# Fitting a helical minibinder to the loops of contactin-2

The starting design is a 78-residue, three-helix minibinder resting against the loops of a fibronectin type-III domain from mouse contactin-2. All structures and binding effects described here are computed, not measured.

Target: PPGGVVVRDIGDTTVQLSWSRGFDNHSPIAKYTLQARTPPSGKWKQVRTNPVNIEGNAETAQVLGLMPWMDYEFRVSASNILGTGEPSGPSSRIRTKEA

Starting design: DDFFEDLDEAEERARNRRQFERMRRRLRRLVSRRLVSPRRARVLLRMFEFFQLFFENGEVDAAFVRQFARNFNELANQ

Here is the predicted structure of the unmutated complex.
């Protein structure tokens, strides 16, 4: 799984998420999927990102479509030809800016 | 049990709907009765507009609604 998930550049509806690549388990990582939840007990839901498709060599992406003045945690999953691996641990809790 | 989980989810959605409506009424009172400054009213209205959009799109769960209510109240009470 990817590690070191860090939230940066916190806006009102966007954040920049960064991570370190996990082990590829003998097959190159094809893509990443980002999820968010309301901490600590909300359900994880996939978020819109820029770029829409996050290539396997990426270590950062922008999360879009967040609620202003709202608390979030994020996690990252990597997928290859064999399937999707275990997601990262959650990022630190953050709060988006007011709109 | 999946059956009991389905009932719990339906009850959660109903509670979330009631909380949404309570907050809408509270916002209406705050604005119409001028209980917050015009600046604060504009911020709260924008915040609720986003909330309404998320709610209508099915993008909320109980944790989201509870946290939104807390955050809204913090801002309304400043």
């Amino acid at each position: 799984p990817p590690g070191g998930v860090v939230v940066r550049d916190i806006g009102d509806t966007t954040v920049q998420l960064s991570w370190s690549r996990g082990f590829d388990n003998h097959s190159p990582i094809a893509k990443y999927t980002l999820q968010a939840r309301t901490p600590p007990s909300g359900k994880w839901k996939q978020v819109r990102t820029n770029p829409v498709n996050i290539e396997g060599n990426a270590e950062t992406a922008q999360v879009l479509g967040l609620m202003p003045w709202m608390d979030y945690e994020f996690r990252v999953s990597a997928s290859n030809i064999l399937g999707t691996g275990e997601p990262s641990g959650p990022s630190s809790r953050i709060r988006t800016k007011e709109a | 049990d999946d059956f009991f989980e389905d009932l719990d989810e339906a009850e959660e959605r109903a509670r979330n709907r009631r909380q949404f409506e309570r907050m809408r009424r509270r916002l209406r009172r705050l604005v119409s009765r001028r209980l917050v400054s015009p600046r604060r009213a504009r911020v709260l209205l924008r915040m609720f507009e986003f909330f309404q959009l998320f709610f209508e799109n099915g993008e909320v769960d109980a944790a989201f609604v509870r946290q939104f209510a807390r955050n809204f109240n913090e801002l309304a009470n400043q």

The binder's second and third helices gather phenylalanines around a greasy stretch of the target, from Leu66 to Met70. Beside it, the third helix makes polar contacts with the target's Asp71, Arg93 and Arg95, while the loop between these helices reaches the target's Lys43 and Lys45. Each trial alters the best design so far, called the current lead, and its swaps carry forward only if it improves on that lead.

## The third helix and the loop before it

Trial 1 puts glutamate in place of Asp61, which hydrogen-bonds to the target's Lys43 backbone, and leucine in place of Phe64, which lies against the target's Met67 and Met70. Together, the swaps are predicted to impair binding. Glu61 keeps the hydrogen bond, but Leu64 no longer reaches Met70. Thinner packing may be the cost, though either swap could be responsible.

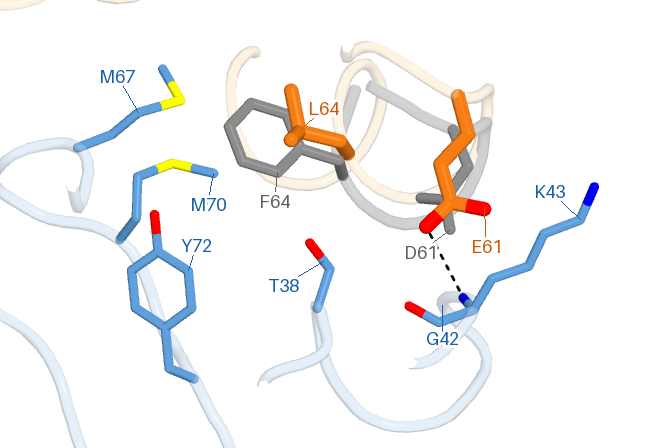
Leucine in place of Phe64 and glutamate in place of Asp61 near the target's Lys43, Met67 and Met70, with old side chains gray, new ones orange and target residues blue. Here and below, any dashes link polar atoms that lie close in one sampled model; some don't hold up in repeat predictions, and the text doesn't count them.

Trial 2 has glutamine in place of Ala63, aspartate in place of Phe68 and leucine in place of Glu74. The old residues touch the target's Thr38 and Met70 and form a salt bridge with its Arg95, respectively. This variant is predicted to bind far more loosely. No reliable pose emerges, but a charge against greasy Met70 is one plausible problem.

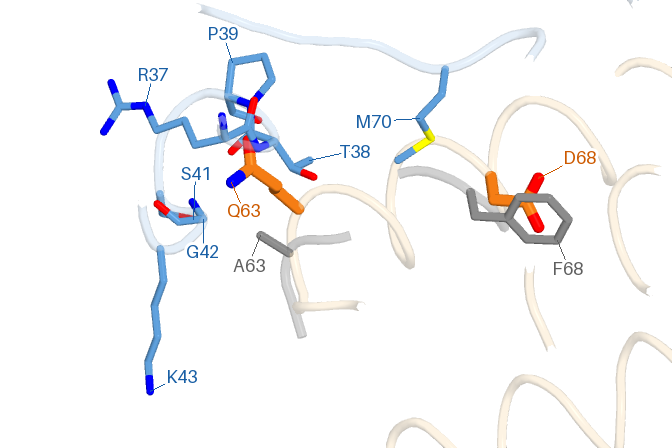
Glutamine in place of Ala63 and aspartate in place of Phe68, overlaid on the earlier pose near the target's Thr38 and Met70.

Trial 3 tries alanine in place of Asn71, which rests on the target's Trp69 and hydrogen-bonds to that residue's backbone and to the target's Arg95. The swap leaves a much weaker predicted binder. Ala71 only grazes Trp69. As the sole change, it suggests that this position needs a side chain able to reach the target and hydrogen-bond.

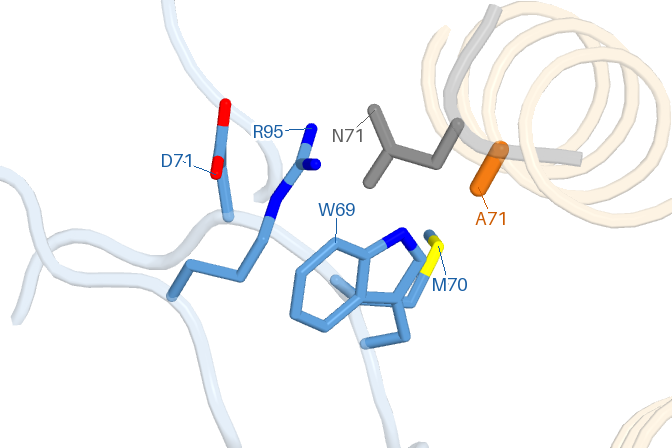
Alanine in place of Asn71, beside the target's Trp69, Asp71 and Arg95.

Trial 4 combines tyrosine in place of Phe64, on the target's two methionines, with aspartate in place of Glu74, the partner of the target's Arg95. The pair sharply impairs predicted binding. The complex cannot be placed with confidence, so an ill-suited hydroxyl and a shortened acid are both only guesses.

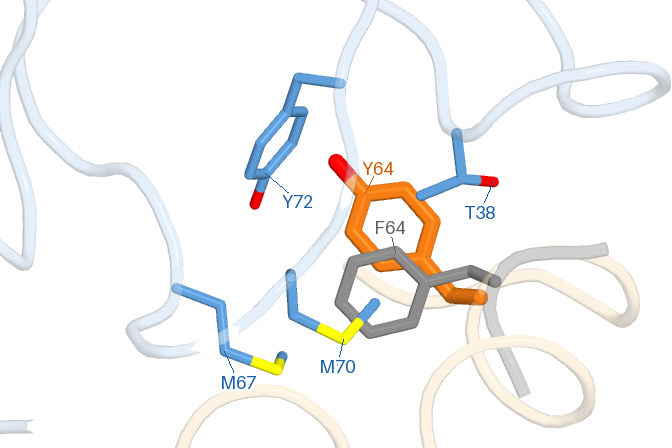
Tyrosine in place of Phe64, near the target's Thr38, Met67 and Met70.

## The charged rim and its neighbours

Trial 5 puts arginine in place of Val43, a second-helix residue that just brushes the target's Glu98. The variant is predicted to bind more tightly and becomes the current lead. Arg43 forms a salt bridge with Glu98, probably because it has both the length and the positive charge that valine lacks.

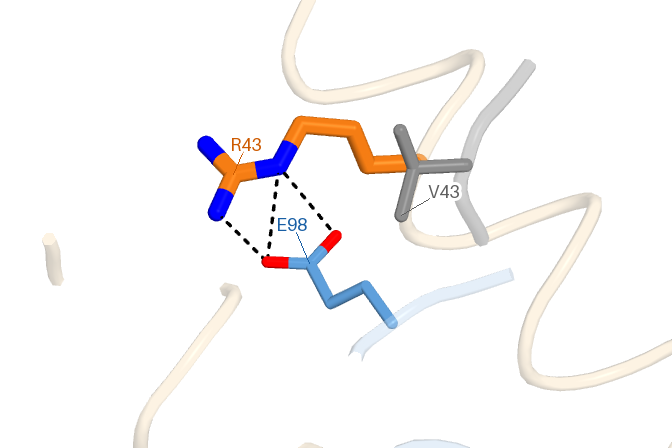
Arginine in place of Val43, with the target's Glu98.

Trial 6 brings methionine in place of Glu59, glutamate in place of Gln67 and leucine in place of Phe68. In the current lead, Glu59 skims the target's Lys45, Gln67 hydrogen-bonds to its Asp71, and Phe68 touches its Met67. The result is a far weaker predicted binder. Glu67 sets one negative charge beside another at the target's Asp71, and the binder's Asn71 loses hydrogen bonds. Repulsion is a likely contributor, although no swap is isolated.

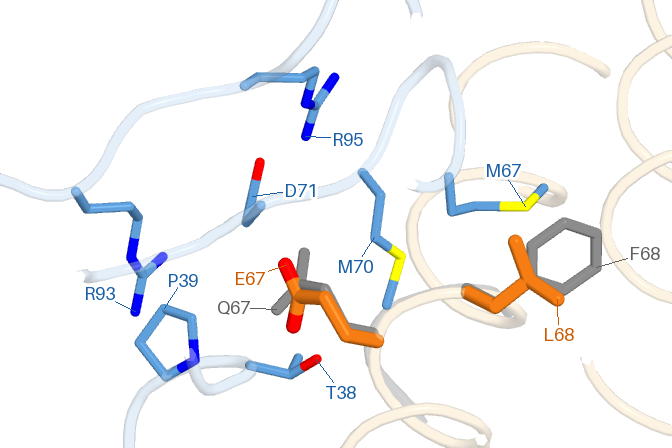
Glutamate in place of Gln67 and leucine in place of Phe68, near the target's Met67, Met70 and Asp71.

Trial 7 uses methionine in place of Arg43, the partner of the target's Glu98, and again leucine in place of Phe68, which contacts the target's Met67. Swapped into the current lead, these greatly impair predicted binding. Met43 touches Glu98 without pairing charges, though the binder's Arg39 picks up a salt bridge there. Leu68 reaches both target methionines, yet the binder's Gln67 and Asn71 lose hydrogen bonds. Asn71 suffers with both Leu68 variants, hinting that the phenyl ring helps seat the helix.

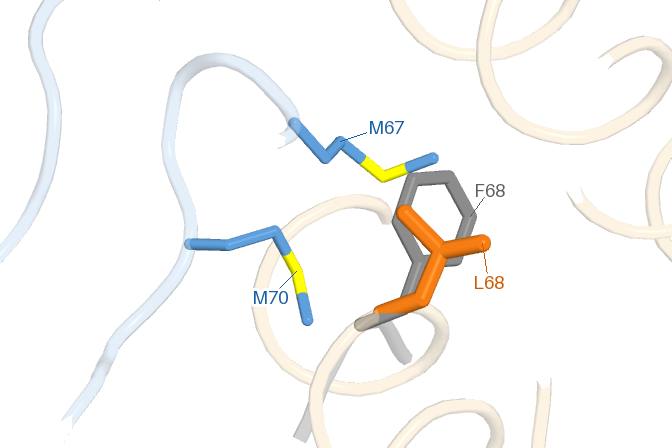
Leucine in place of Phe68, with the target's Met67 and Met70.

Trial 8 tests arginine in place of Asn71, which now hydrogen-bonds to the target's Trp69, Asp71 and Arg95. This version is predicted to bind about as well as the current lead and is not kept. Arg71 retains a bond to the Trp69 backbone and gains a salt bridge with Asp71. It also sits near the like-charged Arg95, whose bridge to the binder's Glu74 disappears, so gains and losses may cancel.

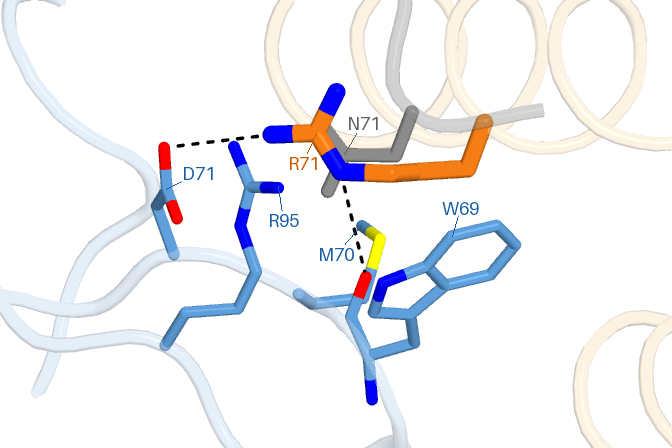
Arginine in place of Asn71, among the target's Trp69, Asp71 and Arg95.

## Around the target's methionines

Trial 9 places tyrosine at two sites, in place of Phe54, which leans on the target's Leu66 and Met67, and in place of Phe68, also on Met67. The swaps leave a weaker predicted binder. Tyr54 adds hydrogen bonds to the target's backbone and Tyr68 touches both methionines, while the binder's Asn71 loses its bond to the target's Asp71. These mixed changes do not clearly explain the decline.

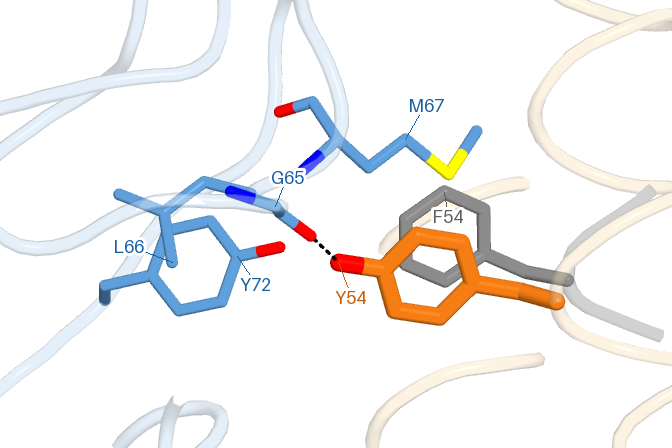
Tyrosine in place of Phe54, near the target's Gly65, Leu66 and Met67.

Trial 10 repeats tyrosine in place of Phe54, over the target's Leu66 and Met67, with arginine in place of Glu74, which pairs with the target's Arg95. The combination impairs predicted binding. Tyr54 again bonds to the target's backbone, but Arg74 turns an attraction into a likely repulsion, and the binder's Asn71 sheds hydrogen bonds. The charge reversal is a reasonable suspect.

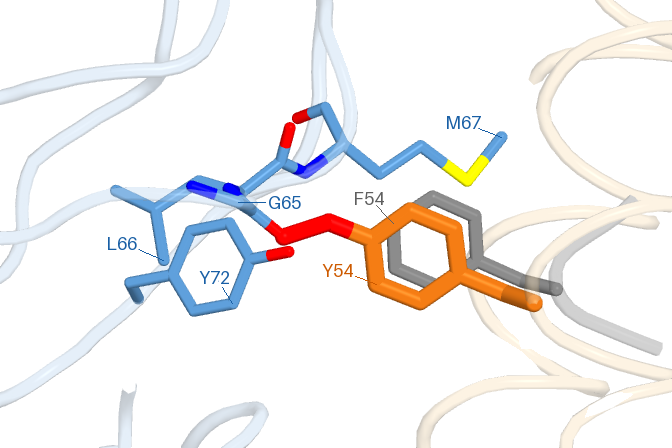
Tyrosine in place of Phe54, alongside the target's Gly65, Leu66, Met67 and Tyr72.

Trial 11 has methionine in place of Phe64, which covers the target's Met67 and Met70, and asparagine in place of Gln67, which touches the target's Thr38 and Met70 and bonds to its Asp71. The design is predicted to bind more tightly and takes over as the current lead. Met64 lies against Thr38 and Met67, while Asn67 hydrogen-bonds to both the side chain and backbone of Asp71. The binder's Glu59 and Arg66 also gain bonds to the target's Lys45 and Ser41. Slimmer side chains may let the helix settle better, but the swaps share the credit.

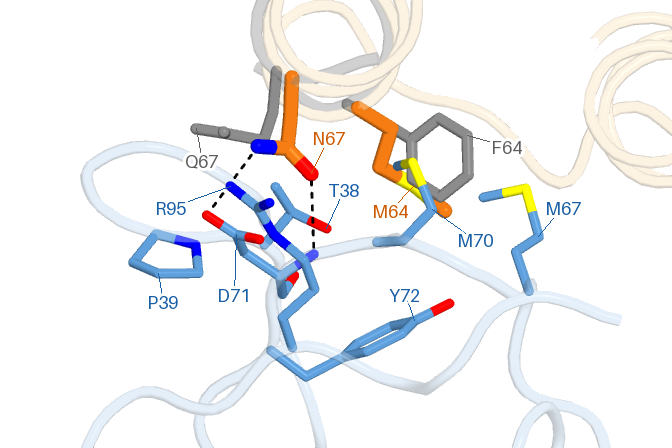
Methionine in place of Phe64 and asparagine in place of Gln67, near the target's Thr38, Met67, Met70 and Asp71.

Trial 12 tries tryptophan in place of Phe54, now touching the target's Gly65, Leu66 and Met67. The swap leaves the design a weaker predicted binder. Trp54 keeps Gly65 and Met67 but loses Leu66, suggesting that a double ring fits this spot less well than a single one.

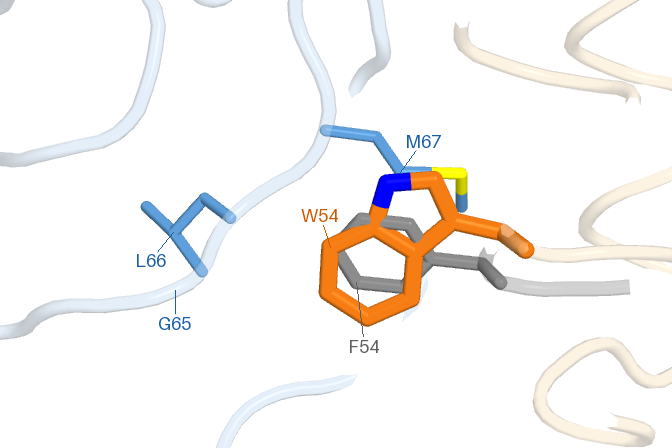
Tryptophan in place of Phe54, against the target's Gly65, Leu66 and Met67.

## The periphery and the polar edge

Trial 13 puts histidine in place of Arg66 and glutamate in place of Asn67, residues that hydrogen-bond to the target's Ser41 and Asp71, respectively. Together they impair predicted binding. His66 makes no lasting contact, and the binder's loop loses its bonds to the target's Lys43 and Lys45. Glu67 gains salt bridges with the target's Arg93 and Arg95 but again crowds Asp71 with negative charge, so the new bridges apparently cannot cover the losses.

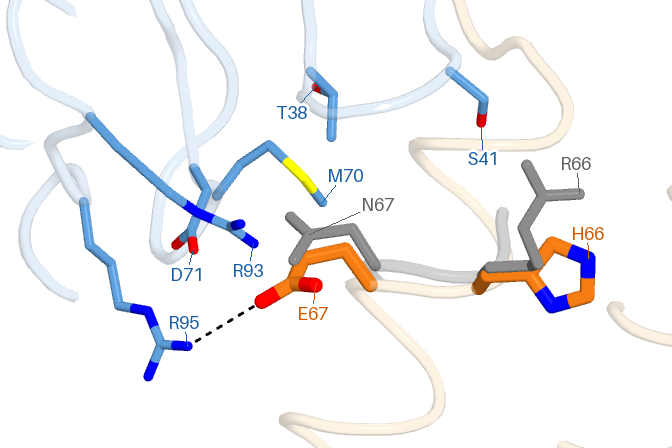
Histidine in place of Arg66 and glutamate in place of Asn67, near the target's Ser41, Asp71, Arg93 and Arg95.

Trial 14 uses alanine in place of Glu11, a first-helix residue with no stable target contact. The variant is predicted to bind much like the current lead, which stays. Ala11 is also away from the interface, probably explaining the indifference.

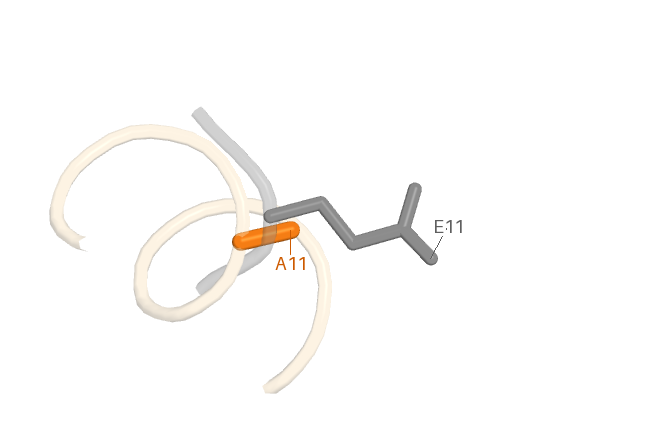
Alanine in place of Glu11, with no target residue near enough to draw.

Trial 15 tests leucine in place of Asp2, which also sits clear of the target. The swap leaves an equally good predicted binder and is dropped. Leu2 finds nothing on the target to engage.

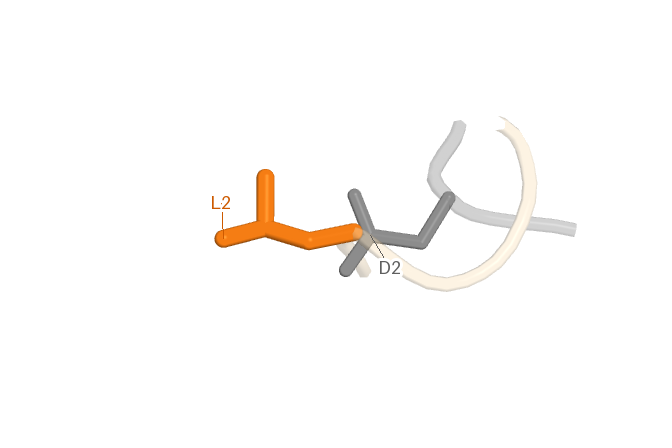
Leucine in place of Asp2, with no target residue in range.

## The second helix and the face of the third

Trial 16 pairs tyrosine in place of Phe54, on the target's Gly65 to Met67, with glutamine in place of Glu59, whose backbone bonds to the target's Lys45. Predicted binding is essentially unaltered, and the current lead stands. Tyr54 hydrogen-bonds to the Gly65 backbone but leaves Leu66, and Gln59 hardly meets Lys45. Tyrosine thus seems tolerable here, which points toward its companion swaps in trials 9 and 10, although the lead has since changed.

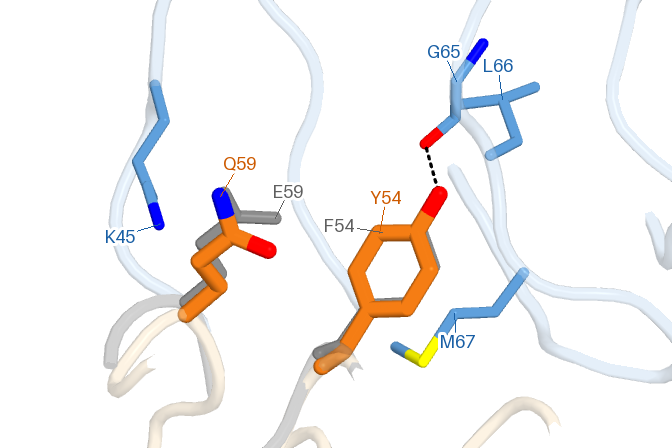
Tyrosine in place of Phe54 and glutamine in place of Glu59, near the target's Lys45, Gly65 and Met67.

Trial 17 brings isoleucine in place of Met23, leucine in place of Met47 and isoleucine in place of Phe50. Met23 is off the interface, Met47 touches the target's Trp69, and Phe50 meets its Pro68 and Ala99. This variant is predicted to bind more tightly and becomes the current lead. Leu47 now spans Pro68 and Trp69, Ile50 keeps only Pro68, and Ile23 stays out of contact. Compact, branched side chains may fit this ridge better, though no swap is tested alone.

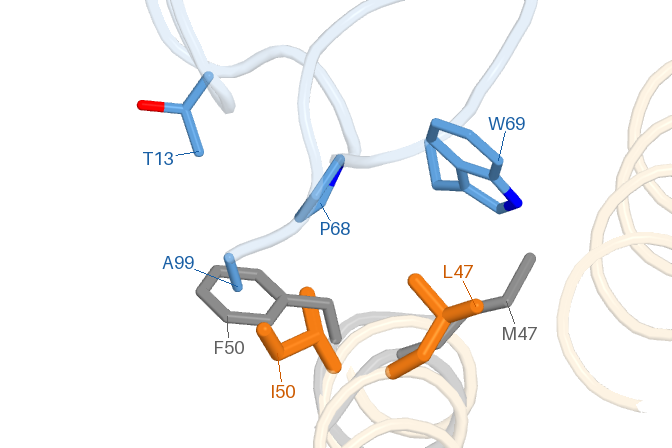
Leucine in place of Met47 and isoleucine in place of Phe50, near the target's Pro68, Trp69 and Ala99.

Trial 18 tries serine in place of Asn73, a third-helix residue without a persistent target contact. The swap leaves an equally good predicted binder and is not adopted. Ser73 likewise engages nothing on the target.

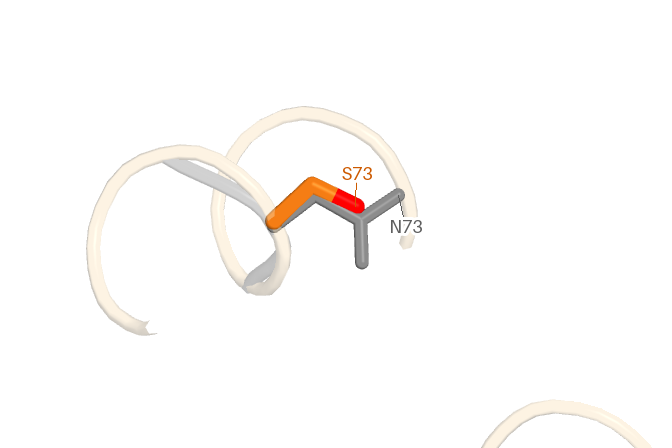
Serine in place of Asn73, with no target residue close enough to show.

Trial 19 combines leucine in place of Asp2 and aspartate in place of Asn73, both off the interface, with phenylalanine in place of Met64, which now touches the target's Thr38, Met67 and Met70. The set makes little difference to predicted binding, so the current lead remains. Phe64 holds both methionines but gives up Thr38, while Leu2 and Asp73 stay clear. Since phenylalanine serves about as well here, Asn67 may be the more useful swap of trial 11.

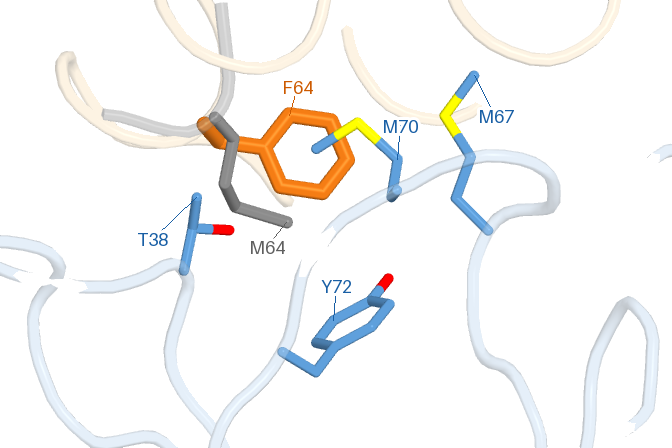
Phenylalanine in place of Met64, near the target's Thr38, Met67 and Met70.

## The whole interface

The best design comes from trial 17 and carries Ile23, Arg43, Leu47, Ile50, Met64 and Asn67. It is predicted to bind far better than the start, with a confidently modelled interface.

Final design: DDFFEDLDEAEERARNRRQFERIRRRLRRLVSRRLVSPRRARRLLRLFEIFQLFFENGEVDAAMVRNFARNFNELANQ

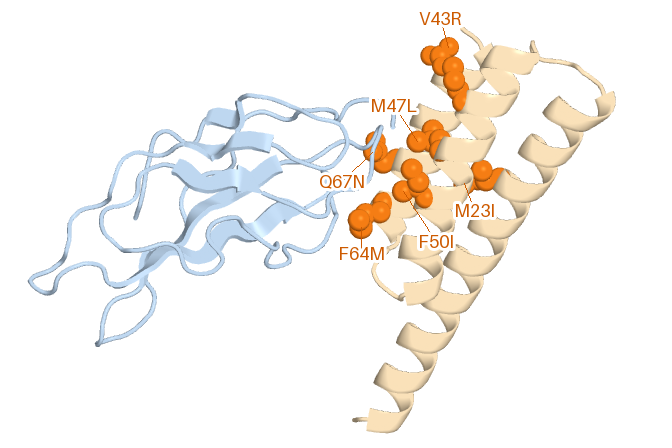
The final complex, with the target pale blue, the binder pale orange and side chains that differ from the start as orange spheres.

The predictions favor a hydrophobic centre with carefully matched polar edges. On the binder, that means Leu47 and Ile50 against the target's Pro68 and Trp69, with Phe51, Phe54, Phe68 and either methionine or phenylalanine at position 64 around the target's methionines. Tryptophan at 54 is disfavored, and tyrosine offers no clear gain. Every variant that replaces Phe68 fares worse, though always alongside other swaps.

At the edges, the predictions favor Arg43 facing the target's Glu98 and a neutral amide, asparagine in the best design, at binder position 67 beside the target's Asp71. Binder position 71 needs a hydrogen bond to the target's Trp69 backbone, which asparagine or arginine can supply. Glu74 opposite the target's Arg95 looks worth keeping, as do the bonds that the binder's loop and Arg66 make to the target's Ser41, Lys43 and Lys45. The choices to avoid are alanine at 71 and, on less direct evidence, an acid at 67 or a positive charge at 74. Binder positions 2, 11 and 73 appear to matter little.